Reshaping a nanobody against human Grifin

The target was human Grifin, with this sequence: MAVQSKAFCAGGLAPGWKLLVQGHADSGEDRFETNFLLETGDIAFHIKPRFSSATVVGNAFQYGRWGPEQVSSIFPLAPGEPFEIEVSWDAEHFHVYAPEHKVLQFPCRQRPLGATTRVRVLSDHCLAQVELAKRGLSWGDRGY

The starting binder was this nanobody: QVQLVESGGGLVQPGGSLRLSCAASGFTFDNLDDNWVRQPPGKGLEWVSDIKWDGGEKTYADSVEGRFTIIRDNDKKMVYLQMTSLKTEDTAVYYCARGRRYILDGRVVVIIHYEGQGTQVTVSS

Here is the predicted structure of the unmutated complex.
């Protein structure tokens, strides 16, 4: 299964940060997902493109189960092509962007956000970049 | 692909010493730093030390500074963590990792691209 990249911050992920992920979609299979994790193993935000339905799914895992899926029909990925996904968050929402697209806005279901300390990116393919930054930094904020 | 294998863990008494080894294999030219991170029982990952890819600058977490030394041997493709004056709080699974460490809003952020399976260090009397 997938090669992992991780980001962690023991003090917690702060509102106003973003995650930038760049890579290459090798095939049309569902082989990419990103999970924002708490120390408990709960998932504050799960994002997964589904090539089979050409949708991007957001969800959370808490209290031992998945919540209701939020599904976007904006699918800015193509097999065999490079991709770029930016996830930013504030106290109320996770926001998912791709170049020239707002993909998804997902309400935070679990508080406080500071209990989220890790990001795990699962991908069977090369990831060119995984980085945490402040939202609003010029190098990457305007990649649309 | 880079592979990292840790060794040298074990049981040691408080005040003791231990040297962890990390063998790197696979061919890569990158500018990622070598890191040691650890996971104490029931807790999340904690950054311990890094050494810059050029072998120059070393940094340490406050909790280990003065007790731990990171060492890189480029010819043997080895990274070591020399641990002395061990405390029970140092009990953890230790991972070597290639990635980057930086400060964002005063918080330490670690991005890991490659990591090994880990080696257990237990400090108890």
């Amino acid at each position: 299964m997938a090669v992992q990249s991780k980001a962690f911050c023991a003090g917690g992920l702060a509102p106003g940060w973003k995650l930038l992920v760049q890579g290459h979609a090798d095939s049309g299979e569902d082989r990419f997902e990103t999970n924002f994790l708490l120390e408990t193993g709960d998932i504050a935000f799960h994002i997964k493109p589904r090539f089979s339905s050409a949708t991007v799914v957001g969800n959370a895992f808490q209290y031992g189960r998945w919540g209701p899926e939020q599904v976007s029909s904006i699918f800015p990925l193509a097999p065999g092509e490079p991709f770029e996904i930016e996830v930013s968050w504030d106290a109320e929402h996770f926001h998912v962007y791709a170049p020239e697209h707002k993909v998804l806005q997902f309400p935070c279901r679990q508080r406080p956000l500071g209990a989220t300390t890790r990001v795990r990116v699962l991908s069977d393919h090369c990831l060119a970049q995984v980085e945490l930054a402040k939202r609003g930094l010029s190098w990457g904020d305007r990649g649309y | 692909q880079v592979q990292l294998v840790e060794s040298g863990g074990g049981l040691v008494q408080p005040g003791g010493s231990l040297r962890l080894s990390c063998a790197a294999s696979g061919f890569t030219f990158d500018n990622l730093d070598d890191n040691w991170v650890r996971q104490p029982p029931g807790k999340g990952l904690e950054w311990v030390s890094d050494i810059k890819w050029d072998g120059g600058e070393k940094t340490y977490a406050d909790s280990v500074e003065g007790r731990f030394t990171i060492i890189r041997d480029n010819d043997k493709k080895m990274v070591y963590l020399q641990m002395t004056s061990l405390k029970t709080e140092d009990t953890a699974v230790y991972y070597c990792a290639r990635g980057r460490r930086y400060i964002l809003d005063g918080r330490v952020v670690v991005i890991i691209h490659y990591e090994g399976q880990g080696t257990q260090v237990t400090v108890s009397s």

The site centred on the target strands carrying Lys6 to Cys9, Trp17 and Leu132 to Lys134, plus the loop around Gly11. The binder's long CDR3 loop lay alongside the first strand, with Val110 and Ile112 forming backbone hydrogen bonds to target Phe8 and Lys6. Binder framework residues Val37, Leu45 and Trp47 also gathered around that phenylalanine. Numbering is sequential along each chain, with no antibody scheme applied.

All structures and changes in binding were computed, and none was checked by experiment. Each step made one or two swaps in the template, the best binder so far.

The first step combined Arg107→Phe and Val110→Leu in CDR3. The arginine had rested against target Cys9, Gly11 and Trp17 and hydrogen-bonded to the backbone of Gly11 and Gly12, while the valine lay against target Phe8. Predicted affinity was far lower, and the template stayed. No reliable bound arrangement emerged. Phenylalanine cannot supply arginine's hydrogen bonds, a plausible cause, although this pair could not separate the swaps.

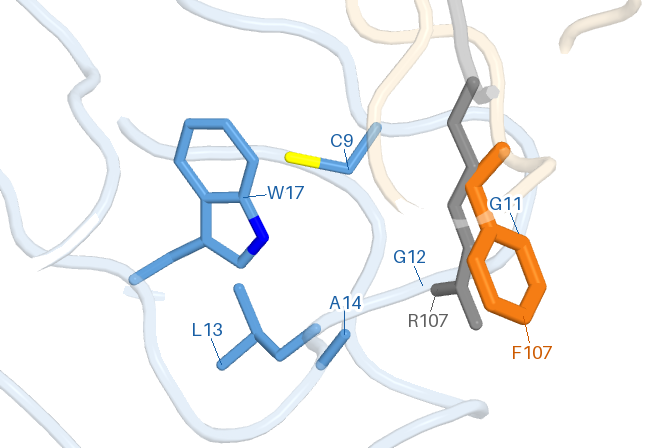
Binder Arg107→Phe is shown with the old side chain in gray, the new one in orange, and target residues including Cys9, Gly11, Gly12 and Trp17 in blue. Each close-up shows one of several predicted models, with close polar atoms joined by dashes; some don't hold up in repeat predictions, and the text doesn't count them.

Next came Arg107→Gln, at the same position beside the target's glycine loop, with Ile112→Met, where the isoleucine had paired with target Lys6 and touched Phe8. This design was expected to be a much weaker binder and was dropped. Its placement on Grifin was uncertain. Glutamine can donate hydrogen bonds but is shorter than arginine and uncharged, so it may have served the loop poorly; the flexible methionine may also have contributed.

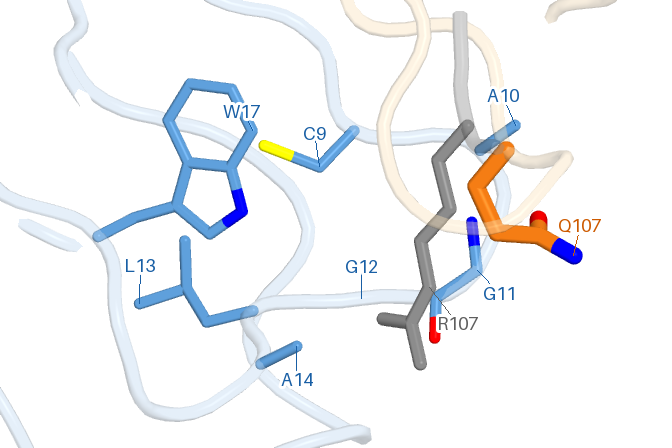
Binder Arg107→Gln appears beside target Cys9 through Ala14 and Trp17.

The third step made Val109→Leu and Ile112→Gln. The valine had nestled among target Cys9, Trp17 and Leu132, and the isoleucine against Phe8. The pair was predicted to weaken binding and was not kept. Both new residues retained those partners, and binder Arg100 reached the target's C-terminus, but binder Trp47 left target Phe8, and binder Tyr102 and Leu104 lost contacts with target Leu132. A bulkier residue at 109 or a polar one at 112 may have disturbed the surrounding fit.

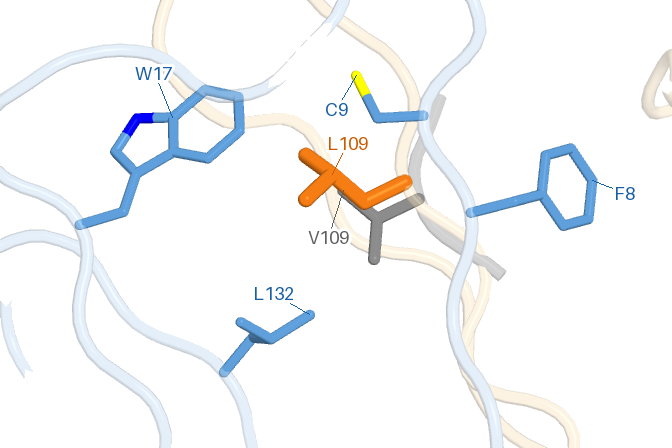
Binder Val109→Leu is drawn with target Phe8, Cys9, Trp17 and Leu132.

Arg107→Phe was then tried alone, replacing the side chain that bonded to target Gly11 and Gly12. It was expected to hurt badly, and the template stood. The complex could not be modelled with confidence. This swap was therefore sufficient for a large predicted loss, without any change at 110.

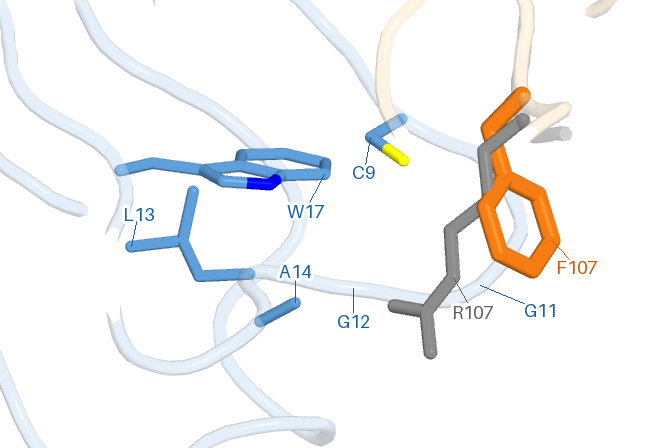
The single binder swap Arg107→Phe is seen near target Cys9, Gly11, Gly12 and Trp17.

Arg107→Tyr followed, at the same spot against target Cys9, Gly11 and Trp17. Predicted affinity was again much lower, so the arginine stayed. Tyrosine still touched those residues, but the hydrogen bonds to the glycine backbone were gone, and binder Glu115 no longer leaned on target Lys6. Covering this patch was apparently not enough. Arginine's long, charged side chain, well suited to backbone carbonyls, probably offered what none of its replacements could.

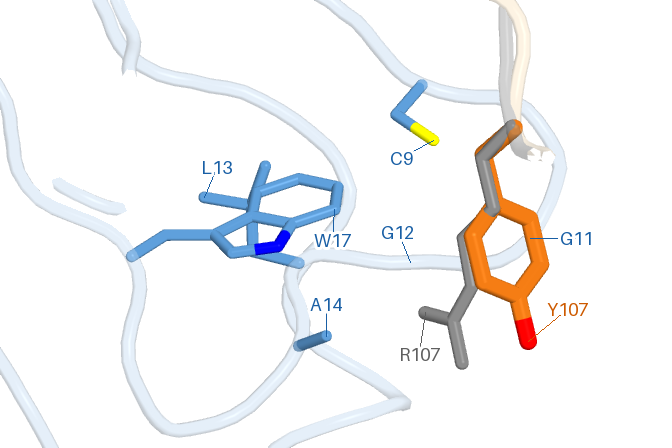
Binder Arg107→Tyr is shown with target Cys9, Gly11, Gly12 and Trp17.

The sixth step paired Leu104→Tyr with Asp105→Phe. The leucine had covered target Trp17 and Leu132 to Lys134, while the aspartate hydrogen-bonded to Trp17 and formed a salt bridge with Lys134. Together the swaps were predicted to weaken binding greatly and were discarded. There was no trustworthy structure to inspect, but losing the charge pair and crowding in large rings were both plausible causes.

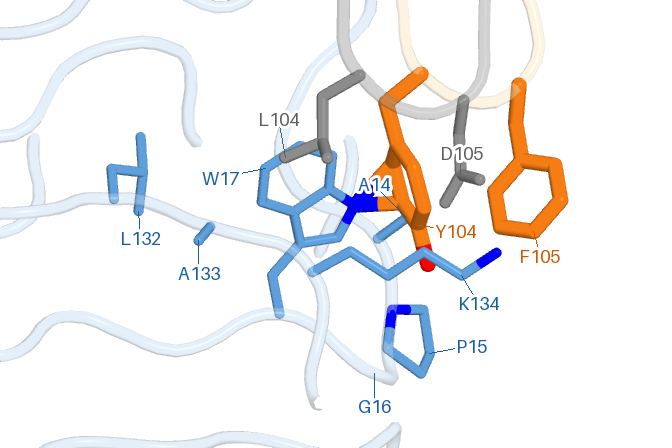
Binder Leu104→Tyr and Asp105→Phe appear with target residues including Trp17, Leu132 and Lys134.

Gly55→Thr changed a CDR2 residue that had no lasting contact with Grifin. It was expected to help slightly and entered the template. The threonine made no lasting contact either, while binder Ile111 shifted from target Ala7 to Glu131. The contacts did not explain the small gain.

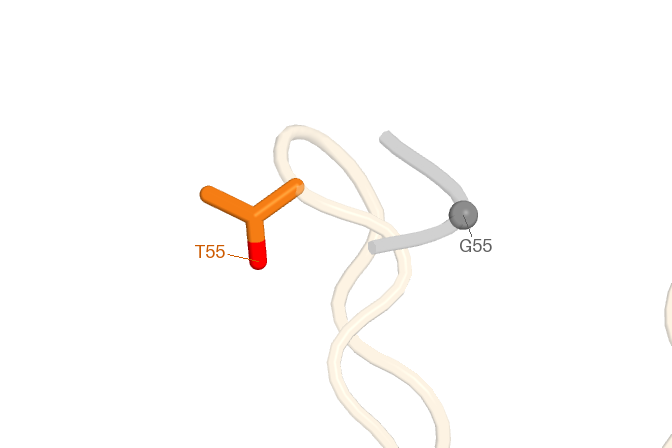
Binder Gly55→Thr is shown with the old binder laid onto the new pose and no target residue near enough to draw.

The eighth step joined Phe29→Leu in CDR1 with His113→Tyr in CDR3. The phenylalanine had no consistent target partner, and the histidine hydrogen-bonded to target Ser5. Predicted affinity was essentially unchanged, so neither swap was kept. The leucine grazed target Ala128, and the tyrosine lay against Gln129 and bonded to the backbone of Val130. Those gains may have been offset by losing the Ser5 bond and the packing of binder Tyr102 against target Leu132.

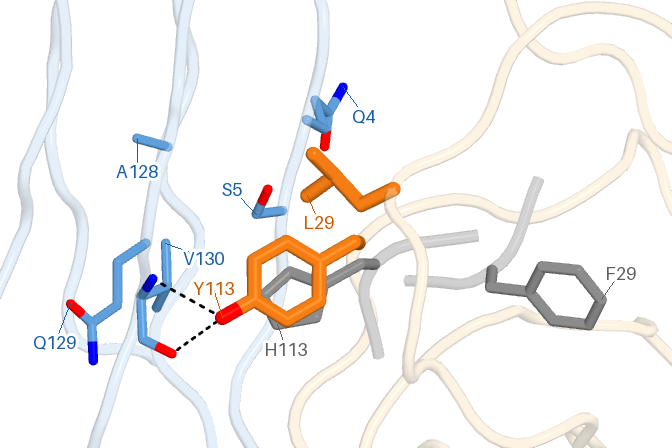
Binder His113→Tyr and Phe29→Leu are drawn with target Gln4, Ser5 and Ala128 through Val130.

His113→Tyr was next combined with Trp53→Gly in CDR2. The histidine still had its bond to target Ser5, and the tryptophan had no persistent contact. This design was expected to be a stronger binder and became the template. The tyrosine now settled against target Ser5, Leu127 and Gln129, hydrogen-bonding to Gln129 and the Val130 backbone, and binder Tyr114 also reached Leu127. The wider footprint was a likely reason. Gly53 made no regular contact but might have acted indirectly, and neither swap was tested alone.

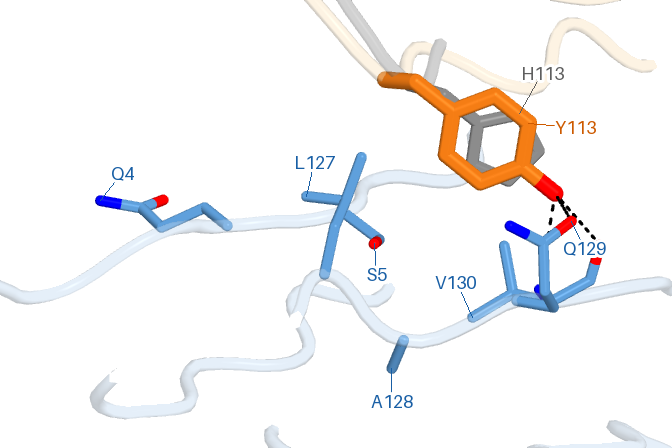
Binder His113→Tyr is seen among target Gln4, Ser5 and Leu127 through Val130.

The tenth step, Tyr113→Lys, replaced the ring lying against target Ser5, Leu127 and Gln129. It was predicted to weaken binding sharply, and the tyrosine was retained. Lysine only brushed target Gln4, the tyrosine's hydrogen bonds vanished, and binder Tyr114 and Ile111 let go of target Leu127 and Val130, respectively. This patch seemed to prefer a broad ring with a polar tip to a flexible, charged chain.

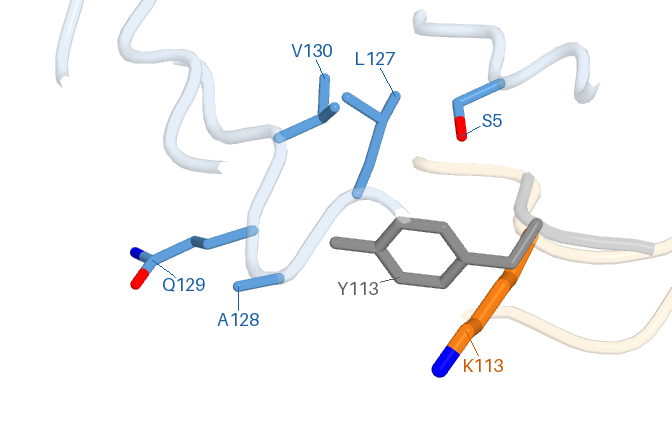
Binder Tyr113→Lys appears with target Ser5 and Leu127 through Val130.

Asp105→Arg and Ile112→Leu came next. The aspartate had engaged target Trp17 and Lys134, and the isoleucine target Lys6 and Phe8. Predicted affinity was far lower, and the template held. No convincing bound structure was found. Arginine would put a positive charge beside Lys134, and leucine lacks the beta branching that favors a strand, so either could have been responsible.

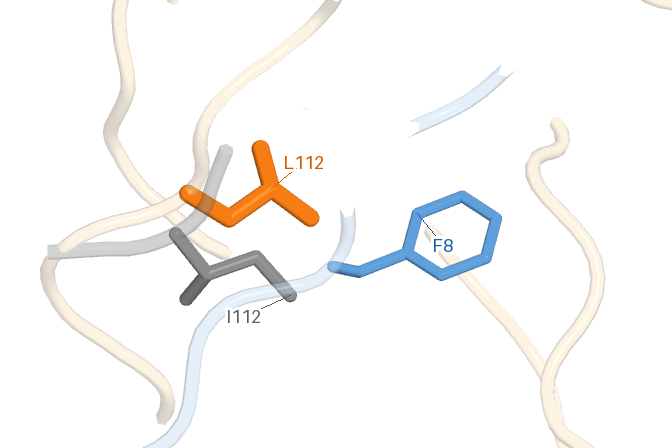
Binder Ile112→Leu is shown beside target Phe8, with the old binder laid onto the new pose.

The twelfth step made Val110→Arg and Tyr113→His. The valine had sat against target Phe8, and the tyrosine spanned target Ser5, Leu127 and Gln129. The pair was expected to hurt considerably and was set aside. Arginine kept the backbone bond to Phe8, but neither it nor binder Val37 packed against the ring. Histidine only skimmed target Gln4 and Ser5, and binder Tyr114 lost target Leu127. Poorer packing at both patches probably contributed.

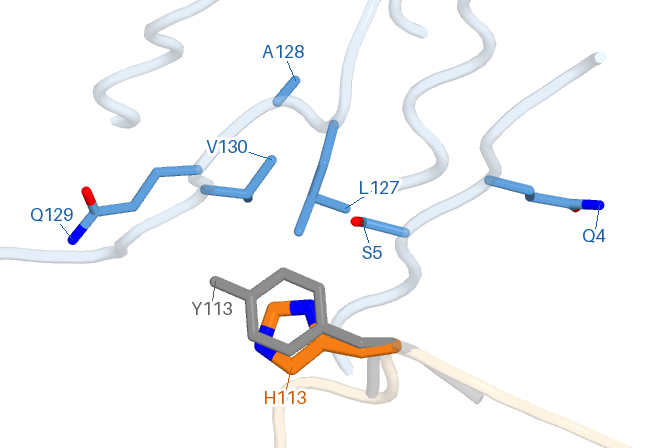
Binder Tyr113→His is drawn with target Gln4, Ser5 and Leu127 through Val130.

Val108→Phe was then paired with Val109→Leu. The first valine had lightly touched target Phe8 to Ala10, while the second fitted among Cys9, Trp17 and Leu132. The result was expected to be a far weaker binder and was not adopted. The phenylalanine stayed peripheral, the leucine kept only Leu132, and binder Leu104 lost its own contact there. That loss had also accompanied Val109→Leu earlier, suggesting limited room at 109, though the swap was never isolated.

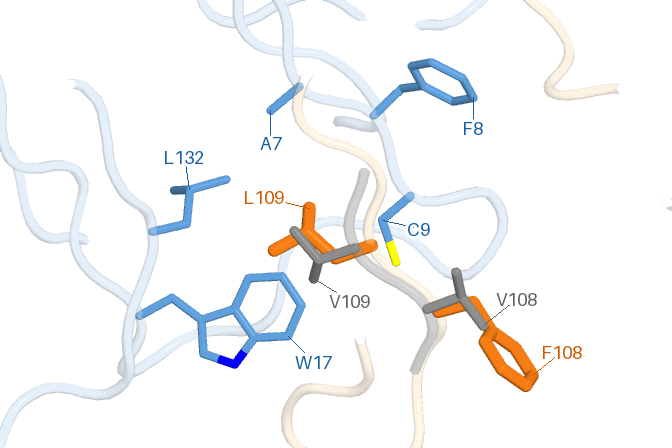
Binder Val109→Leu and Val108→Phe appear with target Ala7 through Cys9, Trp17 and Leu132.

The fourteenth step combined Asn31→Asp in CDR1 with Ile103→Thr in CDR3, both at positions without stable target contacts. Predicted affinity was slightly higher, and both swaps joined the template. The contacts were unchanged and offered no explanation.

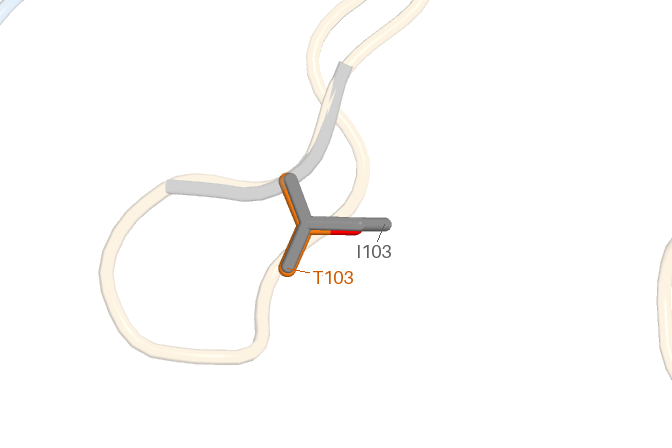
Binder Ile103→Thr is shown with no target residue close enough to draw.

Another step made Val108→Ile and Ile111→Tyr. The valine had grazed target Phe8 to Ala10, and Ile111 had rested on target Ala7 and Val130. These swaps were predicted to weaken binding greatly and were rejected. Binder Ile108 gained a backbone bond to target Ala10, while Tyr111 touched target Ala7, Glu131 and Leu132 and bonded to the Leu132 backbone. However, binder Tyr102 and Leu104 lost contacts with Leu132, and binder Arg107 left target Cys9. The larger ring may have displaced interactions worth more than those it added.

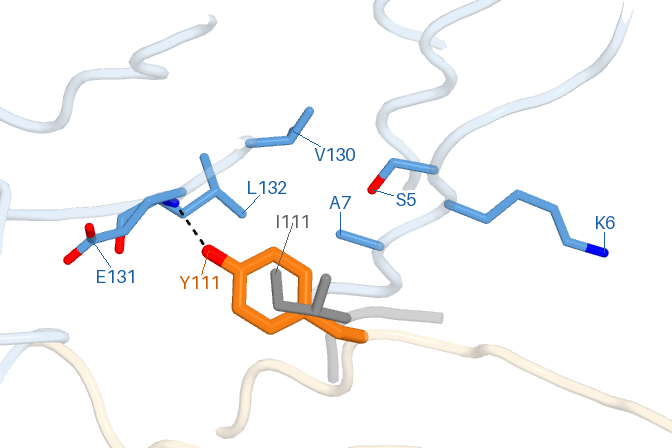
Binder Ile111→Tyr is seen with target Ser5 through Ala7 and Val130 through Leu132.

The best design was the template from the fourteenth step, carrying Asn31→Asp, Trp53→Gly, Gly55→Thr, Ile103→Thr and His113→Tyr. Its interface was modelled with confidence, and its predicted affinity was far higher than that of the start.

Its sequence was: QVQLVESGGGLVQPGGSLRLSCAASGFTFDDLDDNWVRQPPGKGLEWVSDIKGDTGEKTYADSVEGRFTIIRDNDKKMVYLQMTSLKTEDTAVYYCARGRRYTLDGRVVVIIYYEGQGTQVTVSS

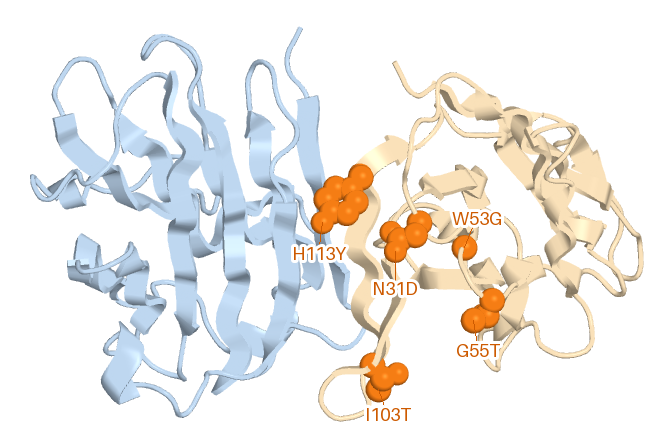
The whole final complex is shown with Grifin in pale blue, the binder in pale orange and the side chains that differ from the start as orange spheres.

The predictions favored a binder whose CDR3 paired with Grifin's Lys6 to Phe8 strand through the beta-branched, hydrophobic Val110 and Ile112, with binder Val37 and Leu45 helping to enclose target Phe8. Around target Trp17, they favored the binder's aliphatic Leu104 and compact Val109, an acidic Asp105 facing target Lys134, and Arg107 bonding to the glycine loop. Along target Leu127 to Leu132, they favored isoleucine at binder position 111 and hydrogen-bonding tyrosines at 102 and 113, supported by Tyr114. The clearest things to avoid were an aromatic ring at 107 and lysine at 113. Paired swaps argued more tentatively against extra bulk at 104, 109 and 111, removing the acid at 105, and giving up beta branching at 110 or 112.